Researcher: The target is a Fis family transcriptional regulator from Gammaproteobacteria: MKKSDKKIEKTLREALTAVCDEALGTIKGFVWLTHLVNFDVFPQSLKIVCVFETDDEQKQALDAQQDVFLYDHIQAKLSAVNIKIKNIRSHVFFDSEETCQRLHGGKWEERFKRLSTLH

The starting antibody Fv, with heavy (HC) and light (LC) chains each numbered sequentially, is: VH: EVQLVQSGAEVKKPGESLKISCKGSGYTFTRHLRGWVRQMPGEGLEWLGIIITSSGKAKYSPSFQGQVTISVDKSINTAYLHWSSLKASDTAMYFCARINLYPSFDDDNSRYFDPWGQGTLVTVSS VL: EIQMTQSPSTLSASVGDRVTITCRASQSNDLYLAWYQQKPGKAPKLLIYKASKRQSGVPSRFSASGSGTEFTLTISGLQPDDFATYYCQQSGFRRSAFGQGTKVEIK

Co-folded model of the target and the binder:
């Protein structure tokens, strides 16, 4: 990984950790988020996956439009570090521990590899 | 280096109130989340709950809901465990621990208790 | 609520022995399974995370495996420093359950 990629990675982690802190305090059922990126196609390749504990909690949060909270805060934190995303909604994805358990035995590394190949 | 330093041992009587503390120091991506674990004399580990230090929002184990209060002073990165009225059955060692907030592809320990505070022994006797 | 059951509760062994501790979960949700070591009067220490990965600084004689509802911790070539109590933990972000513990004693 190039030196510039490592700096961008650190910047992403810091910004998205701030979003994660806010979401943990605001959104019932939210448990964590992460990013997937191919630095050769940055920022277009950036994916942010927001994970809920259960499918029901994910549904309830989306029904209550708490995805808008996530879009807005992610956009704001990335913009503050000069990472410009034109359509943030196309970069943010929602998932659950229950879905990962059901489809991949709870193995997020395996699930993220398959999600990356499908795109 | 992330460290958690807990307040000193306490000897109390039933019915008294008590607040014990857990102060964090050092840089971390996950400094905003603190958990509490109880260990009764000669017994195993029991999860009490967690608190998000940035928002002050706490989640409790069902067994402990309503029995203790977890709170935080984020200005000094300190979490608290508070009893309004102690019982003899509250006699135990109490640990705080950090839960890493953000899973990382470079760091796989984000869902575990690490580091732990040194523990606070609480003794409640008449 | 997830319950974790360890066996045996107590294990007597000699230096150099191979010991195995088993942990069973009441529900299959295993990616965040951890093992901790605790010595008397001390805080627990993380040994294994994600069911099989050693934490930094943990000797290679410690290994772990398992998935679903059944997990094992193995110590190959037990050392004097390894006499302690071991706990498994299934950790979800908003829920956590510890096993009852396994005390490894000198024979």
């Amino acid at each position: 990984m190039k030196k510039s990629d490592k700096k961008i990675e650190k910047t992403l982690r810091e910004a998205l950790t701030a979003v994660c802190d806010e979401a943990l305090g605001t959104i019932k059922g939210f448990v964590w988020l992460t990013h997937l990126v191919n630095f050769d196609v940055f920022p277009q390749s950036l994916k942010i996956v927001c994970v809920f504990e259960t499918d029901d909690e994910q549904k309830q949060a989306l029904d209550a439009q708490q995805d808008v909270f996530l879009y807005d805060h992610i956009q704001a934190k990335l913009s503050a570090v000069n990472i410009k995303i034109k359509n943030i909604r196309s970069h943010v994805f929602f998932d659950s521990e229950e879905t990962c358990q059901r489809l991949h035995g709870g193995k997020w590394e395996e699930r993220f590899k398959r999600l990356s190949t499908l795109h | 280096e992330v460290q958690l330093v807990q307040s000193g041992a306490e000897v109390k009587k039933p019915g008294e109130s008590l607040k014990i503390s857990c102060k964090g120091s050092g840089y971390t991506f996950t400094r905003h989340l603190r958990g509490w674990v109880r260990q009764m004399p000669g017994e195993g580990l029991e999860w009490l709950g967690i608190i998000i230090t940035s928002s002050g929002k706490a989640k409790y184990s069902p067994s402990f809901q309503g029995q203790v209060t977890i709170s935080v002073d984020k200005s000094i990165n300190t979490a608290y465990l508070h009893w309004s009225s102690l019982k003899a059955s509250d006699t135990a060692m109490y640990f705080c621990a950090r839960i890493n907030l953000y899973p990382s592809f470079d760091d796989d320990n984000s869902r575990y208790f690490d580091p732990w505070g040194q523990g606070t022994l609480v003794t409640v006797s008449s | 609520e997830i319950q974790m059951t360890q066996s045996p509760s107590t294990l007597s062994a000699s230096v150099g022995d191979r010991v195995t501790i088993t942990c069973r979960a009441s529900q299959s949700n295993d990616l965040y399974l951890a093992w901790y070591q605790q010595k008397p009067g001390k805080a627990p220490k993380l040994l294994i995370y994600k069911a099989s990965k050693r934490q930094s600084g943990v000797p290679s004689r410690f290994s772990a495996s398992g998935s679903g509802t059944e997990f094992t911790l193995t110590i190959s070539g037990l050392q004097p420093d390894d006499f302690a109590t071991y706990y498994c933990q299934q950790s979800g972000f908003r829920r956590s359950a510890f096993g009852q513990g396994t005390k490894v004693e000198i024979k």

Modeller: All structures and binding effects here are computed, not measured.

Researcher: I'm deciding whether to order LC N29H with LC F93E. Does it bind better or worse than the start?

Modeller: The start has no reliable pose, so neither residue has known contacts. Predicted binding drops. The variant has no reliable pose either, leaving the loss unexplained.

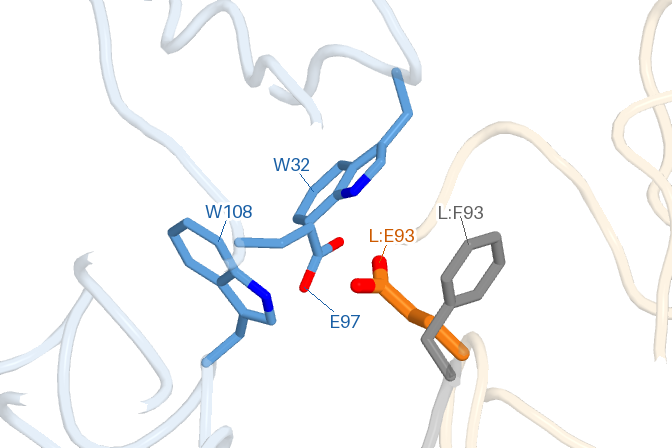
LC F93E near target W32, E97 and W108, with the old binder overlaid on the new pose (old side chain gray, new orange, target blue). In every panel, a dashed line is a polar contact in that particular model; only those that persist from model to model count as bonds in the text.

Researcher: Would HC I52V with LC D30N outcompete the start?

Modeller: Plausibly not; they look evenly matched. Neither docks convincingly, and the start remains the incumbent.

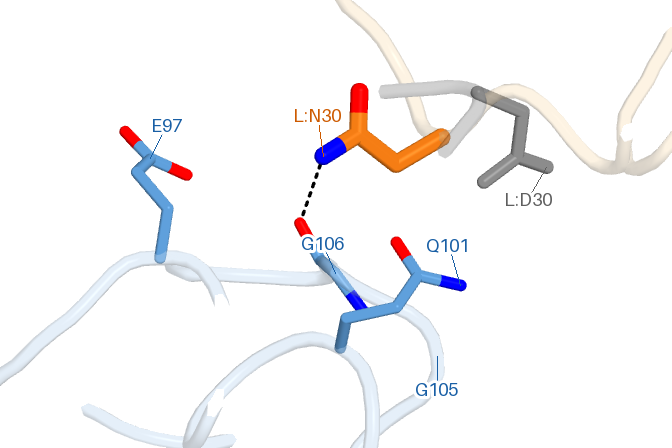
LC D30N with target E97, Q101, G105 and G106.

Researcher: Is HC I52V with HC D114N worth pursuing?

Modeller: Yes, it is predicted to bind better and becomes the incumbent. A credible pose emerges, with HC V52 against target L24, a hydrophobic match. HC N114 makes no lasting contact, so any effect is probably indirect. Neither mutation is isolated.

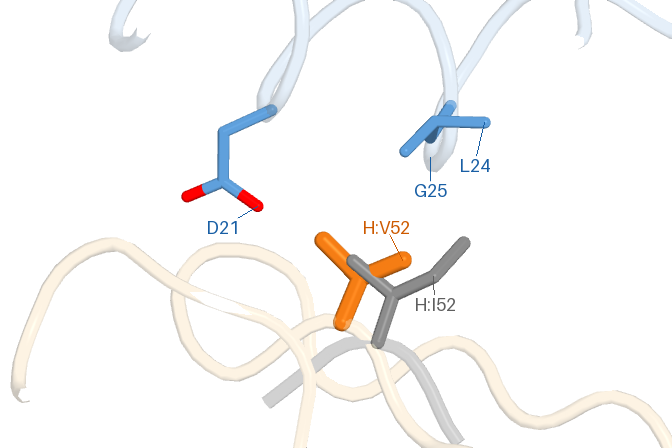
HC I52V with target D21, L24 and G25.

Researcher: HC L33 rests on target L24, and HC D107 forms a salt bridge with target R13, close to acidic E9. Is HC L33F with D107G a stronger binder?

Modeller: No, it is predicted to be weaker, with no dependable pose. Glycine gives up the salt bridge and may loosen CDR-H3, while phenylalanine may crowd target L24.

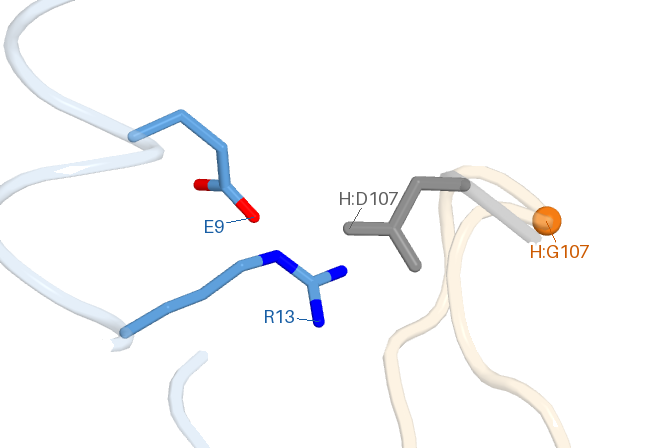
HC D107G with target E9 and R13.

Researcher: HC Y102 lies against target R13, L16 and L33 to H35, hydrogen-bonding to H35's side chain and backbone. LC Y32 packs on target W32 and hydrogen-bonds to it and E97. Does HC Y102H with LC Y32Q bind better or worse?

Modeller: Far worse in the prediction, and the pose becomes uncertain. Both replacements probably lack tyrosine's combination of broad ring and long reach, though their shares can't be separated.

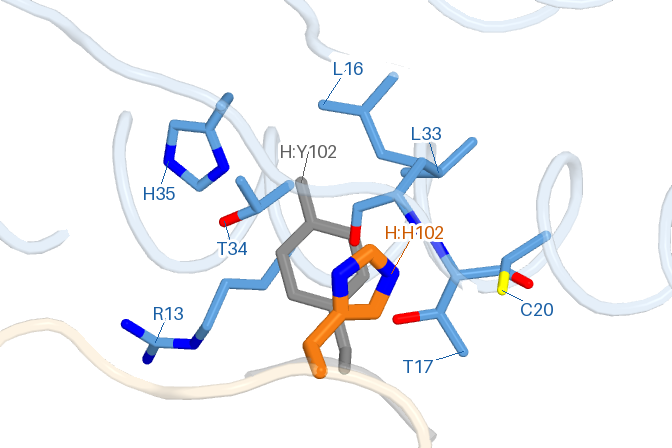
HC Y102H with target R13, L16, T17, L33, T34 and H35.

Researcher: In CDR-H2, HC S54 hydrogen-bonds to target D21 and HC K57 touches target G25. Would HC S54D with K57E outcompete the incumbent?

Modeller: No, plausibly it would lose heavily. No clear pose survives. Two new carboxylates near target D21 probably bring repulsion where there was a hydrogen bond.

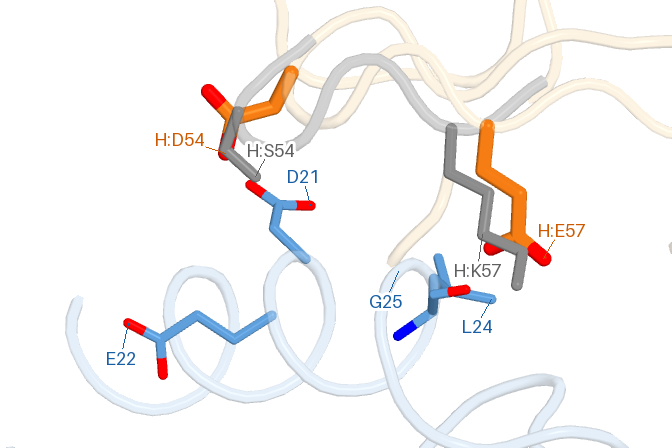
HC S54D and K57E with target D21, E22, L24 and G25.

Researcher: In CDR-H3, HC P103 packs on target W32 and makes a backbone hydrogen bond to T34, while HC D106 has no stable partner. Is HC P103V with D106Y worth pursuing?

Modeller: Yes, predicted binding is far better, making this the incumbent. HC V103 keeps proline's contacts. HC Y106 covers target E9, H35, L36, V37 and F39, and hydrogen-bonds to V37's backbone. Elsewhere, HC L101 gains target C20, and LC S28 a backbone hydrogen bond to target Q101. Replacing an idle acid with a ring on that largely hydrophobic patch is a plausible reason, but valine may contribute.

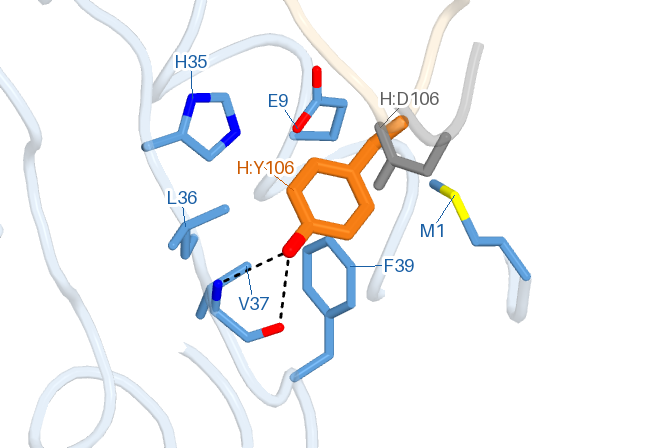
HC D106Y with target E9, H35, L36, V37 and F39.

Researcher: HC L101 sits against target T17, C20, D21 and L24. Is HC L101R a stronger binder?

Modeller: No, it is predicted to be much weaker, with no trustworthy pose. Despite target D21 nearby, this helix face probably wants a hydrophobic side chain over a long, charged one.

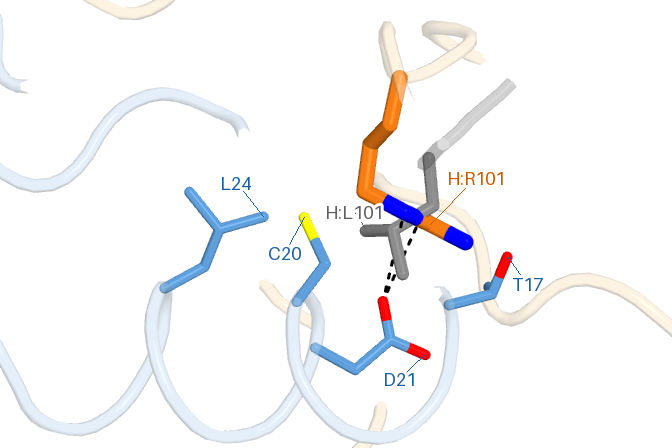
HC L101R with target T17, C20, D21 and L24.

Researcher: HC Y102 and Y106 both pack widely and hydrogen-bond to the target's backbone. Does HC Y102V with Y106P bind better or worse?

Modeller: Predicted binding drops sharply, and the docking turns unreliable. Both rings and their hydroxyls are gone, and proline may distort the loop.

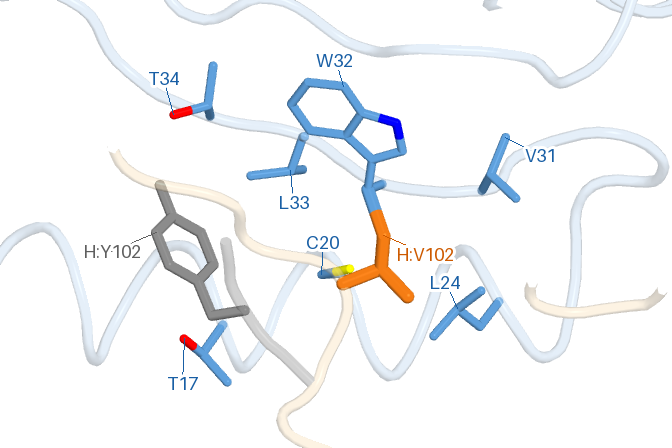
HC Y102V with target T17, C20, L24, W32, L33 and T34.

Researcher: In CDR-L3, LC R94 forms a salt bridge with target E57. Would LC R94Y outcompete the incumbent?

Modeller: Plausibly not; they look level, so arginine stays. Tyrosine rests on target V31 and E53, which may offset the lost salt bridge.

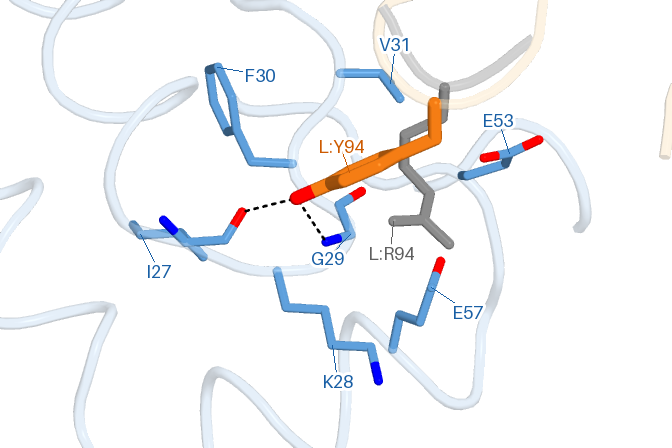
LC R94Y with target V31, E53 and E57.

Researcher: HC Y102 spans target R13, L16, T17 and L33 to H35, and LC S28 has its backbone hydrogen bond to target Q101. Is HC Y102R with LC S28R worth pursuing?

Modeller: No, it is predicted to bind worse. The pose shifts: HC R102 meets target W32 and pairs backbones with target L33, while LC R28 only grazes target Q101. HC V103 and S104 lose hydrogen bonds to target T34 and E9. Arginine probably cannot seat the loop as tyrosine does, though either mutation could be responsible.

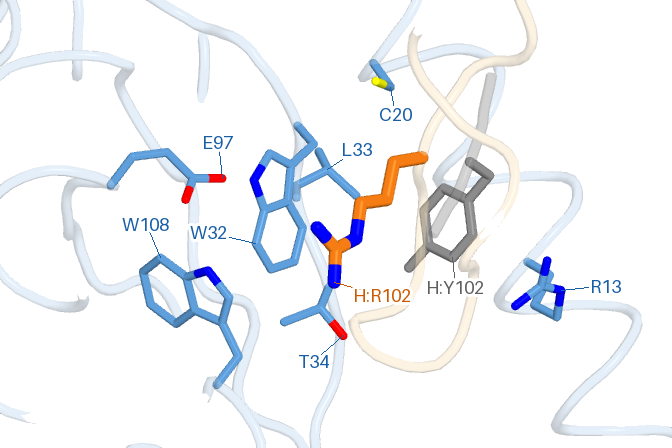
HC Y102R with target R13, C20, W32, L33 and T34.

Researcher: In CDR-H1, HC R31 touches target T17, A18 and D21, forming a salt bridge with D21 but lying near target K77. Is HC R31N a stronger binder?

Modeller: Yes, it is predicted to be stronger and becomes the incumbent. Asparagine touches only target T17. Relief from repulsion by K77 may outweigh the lost salt bridge.

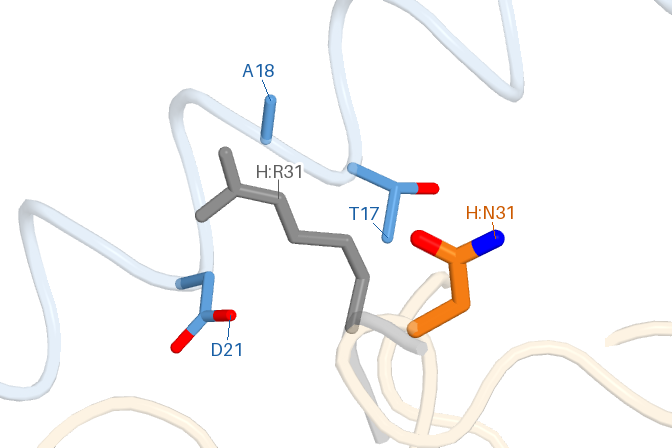
HC R31N with target T17, A18 and D21.

Researcher: HC L33 now has no persistent contact, and HC L101 still covers target T17, C20, D21 and L24. Does HC L33P with L101F bind better or worse?

Modeller: Neither; it is predicted to be about the same, and the incumbent stays. HC P33 brushes target D21 and L24. HC F101 lies on target L24 and W32 and pairs backbones with target L33, but HC Y102 loses target T34 and its bond to H35's backbone. Gains and losses seem to cancel.

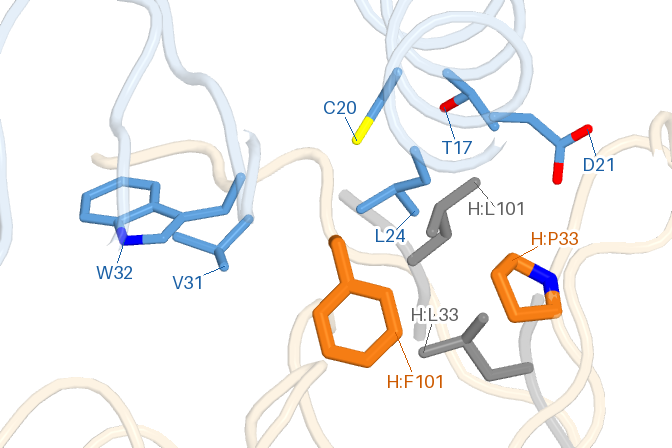
HC L101F and L33P with target T17, C20, D21, L24 and W32.

Researcher: LC F93, like HC L101, contacts target L24. Would HC L101F with LC F93I outcompete the incumbent?

Modeller: No, plausibly it would lose. HC F101 again meets target L24 and W32, and LC I93 touches target L24 and V31. HC Y102 suffers the same losses, and HC R111 loses its hydrogen bond to target V31's backbone. The ring at HC 101 may displace its neighbour, with less compensation this time.

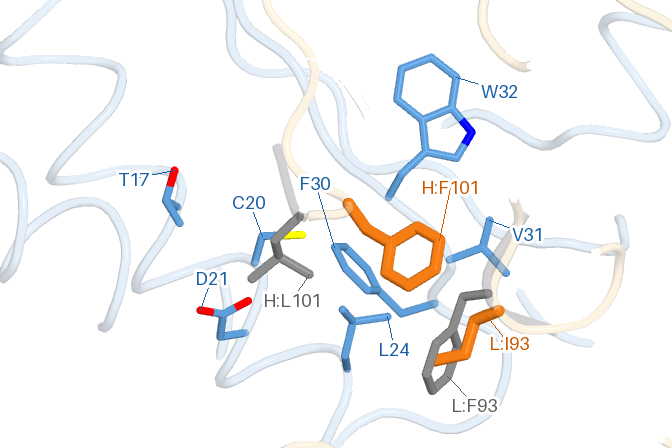
HC L101F and LC F93I with target C20, L24, V31 and W32.

Researcher: HC K57 skims target L24 and G25, and HC N109 rests on target R13. Is HC K57D with N109D worth pursuing?

Modeller: No, it is predicted to bind far worse. HC D57 only grazes target G25, and HC D109 leaves target R13 rather than pairing with it. HC V103, F105 and R111 lose their holds on target W32, W108 and V31, respectively. Extra negative charge may suit this acid-rich surface poorly.

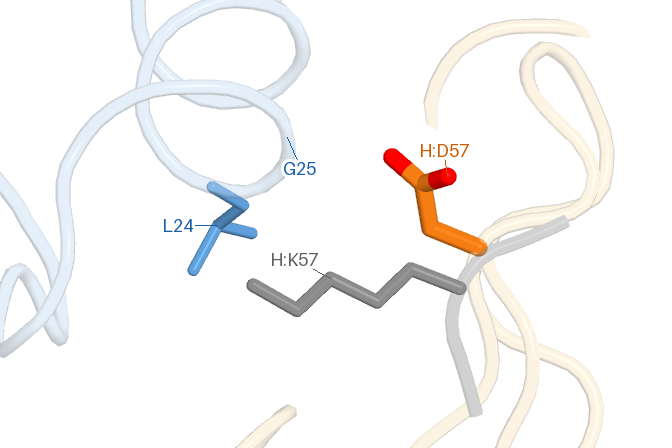
HC K57D with target L24 and G25.

Researcher: Neither HC L33 nor HC T53 keeps a target contact. Is HC L33P with T53P a stronger binder?

Modeller: No, it is predicted to be far weaker. HC P33 just reaches target D21, HC P53 has no steady partner, and LC D30 loses its hydrogen bond to target W108's backbone. These contacts hardly explain so large a drop; the prolines may strain their loops.

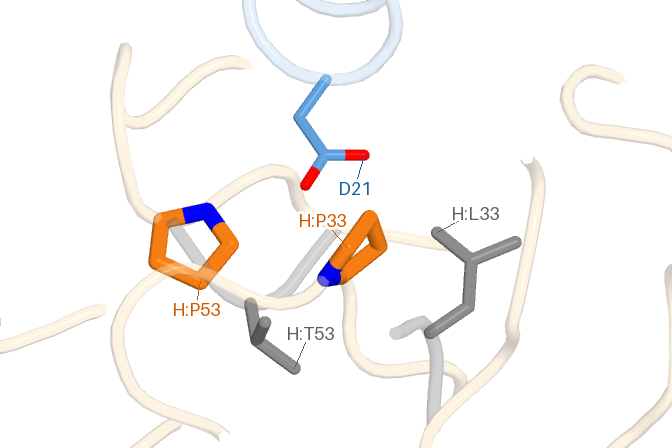
HC L33P and T53P with target D21.

Researcher: Which design is best overall?

Modeller: The one carrying HC R31N, I52V, P103V, D106Y and D114N, predicted to bind far better than the start, with a confident interface: VH: EVQLVQSGAEVKKPGESLKISCKGSGYTFTNHLRGWVRQMPGEGLEWLGIIVTSSGKAKYSPSFQGQVTISVDKSINTAYLHWSSLKASDTAMYFCARINLYVSFYDDNSRYFNPWGQGTLVTVSS VL: EIQMTQSPSTLSASVGDRVTITCRASQSNDLYLAWYQQKPGKAPKLLIYKASKRQSGVPSRFSASGSGTEFTLTISGLQPDDFATYYCQQSGFRRSAFGQGTKVEIK

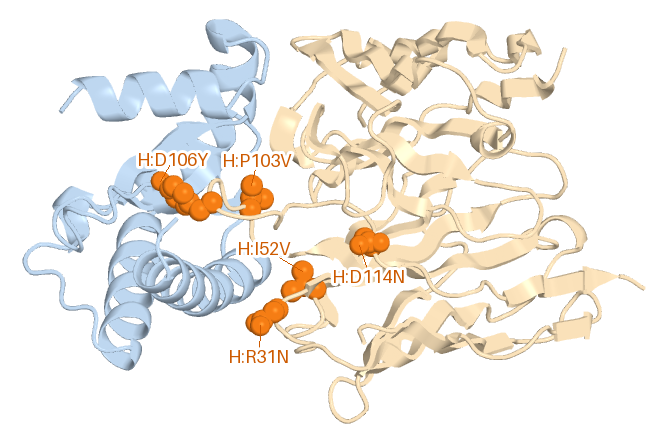
The final complex, target pale blue and binder pale orange, with mutated side chains as orange spheres.

Researcher: What does this target want from a binder?

Modeller: The predictions favor a hydrophobic, aromatic CDR-H3: leucine at HC 101 against the target helix around C20 and L24, and tyrosines at HC 102 and 106 that pack and hydrogen-bond along target L33 to V37. HC V103 and F105 cover target W32 and W108, joined by LC L31 and Y32.

Around that core, the favored design has small, neutral polar residues at HC 31 and 54, an acid at HC 107 facing target R13, and LC R94 and R95 facing target E57 and E53, though tyrosine serves equally at LC 94.

The predictions disfavor arginine at HC 101 and, judging from paired mutations, replacing the interface tyrosines, adding acids to CDR-H2, or putting prolines at both HC 33 and 53.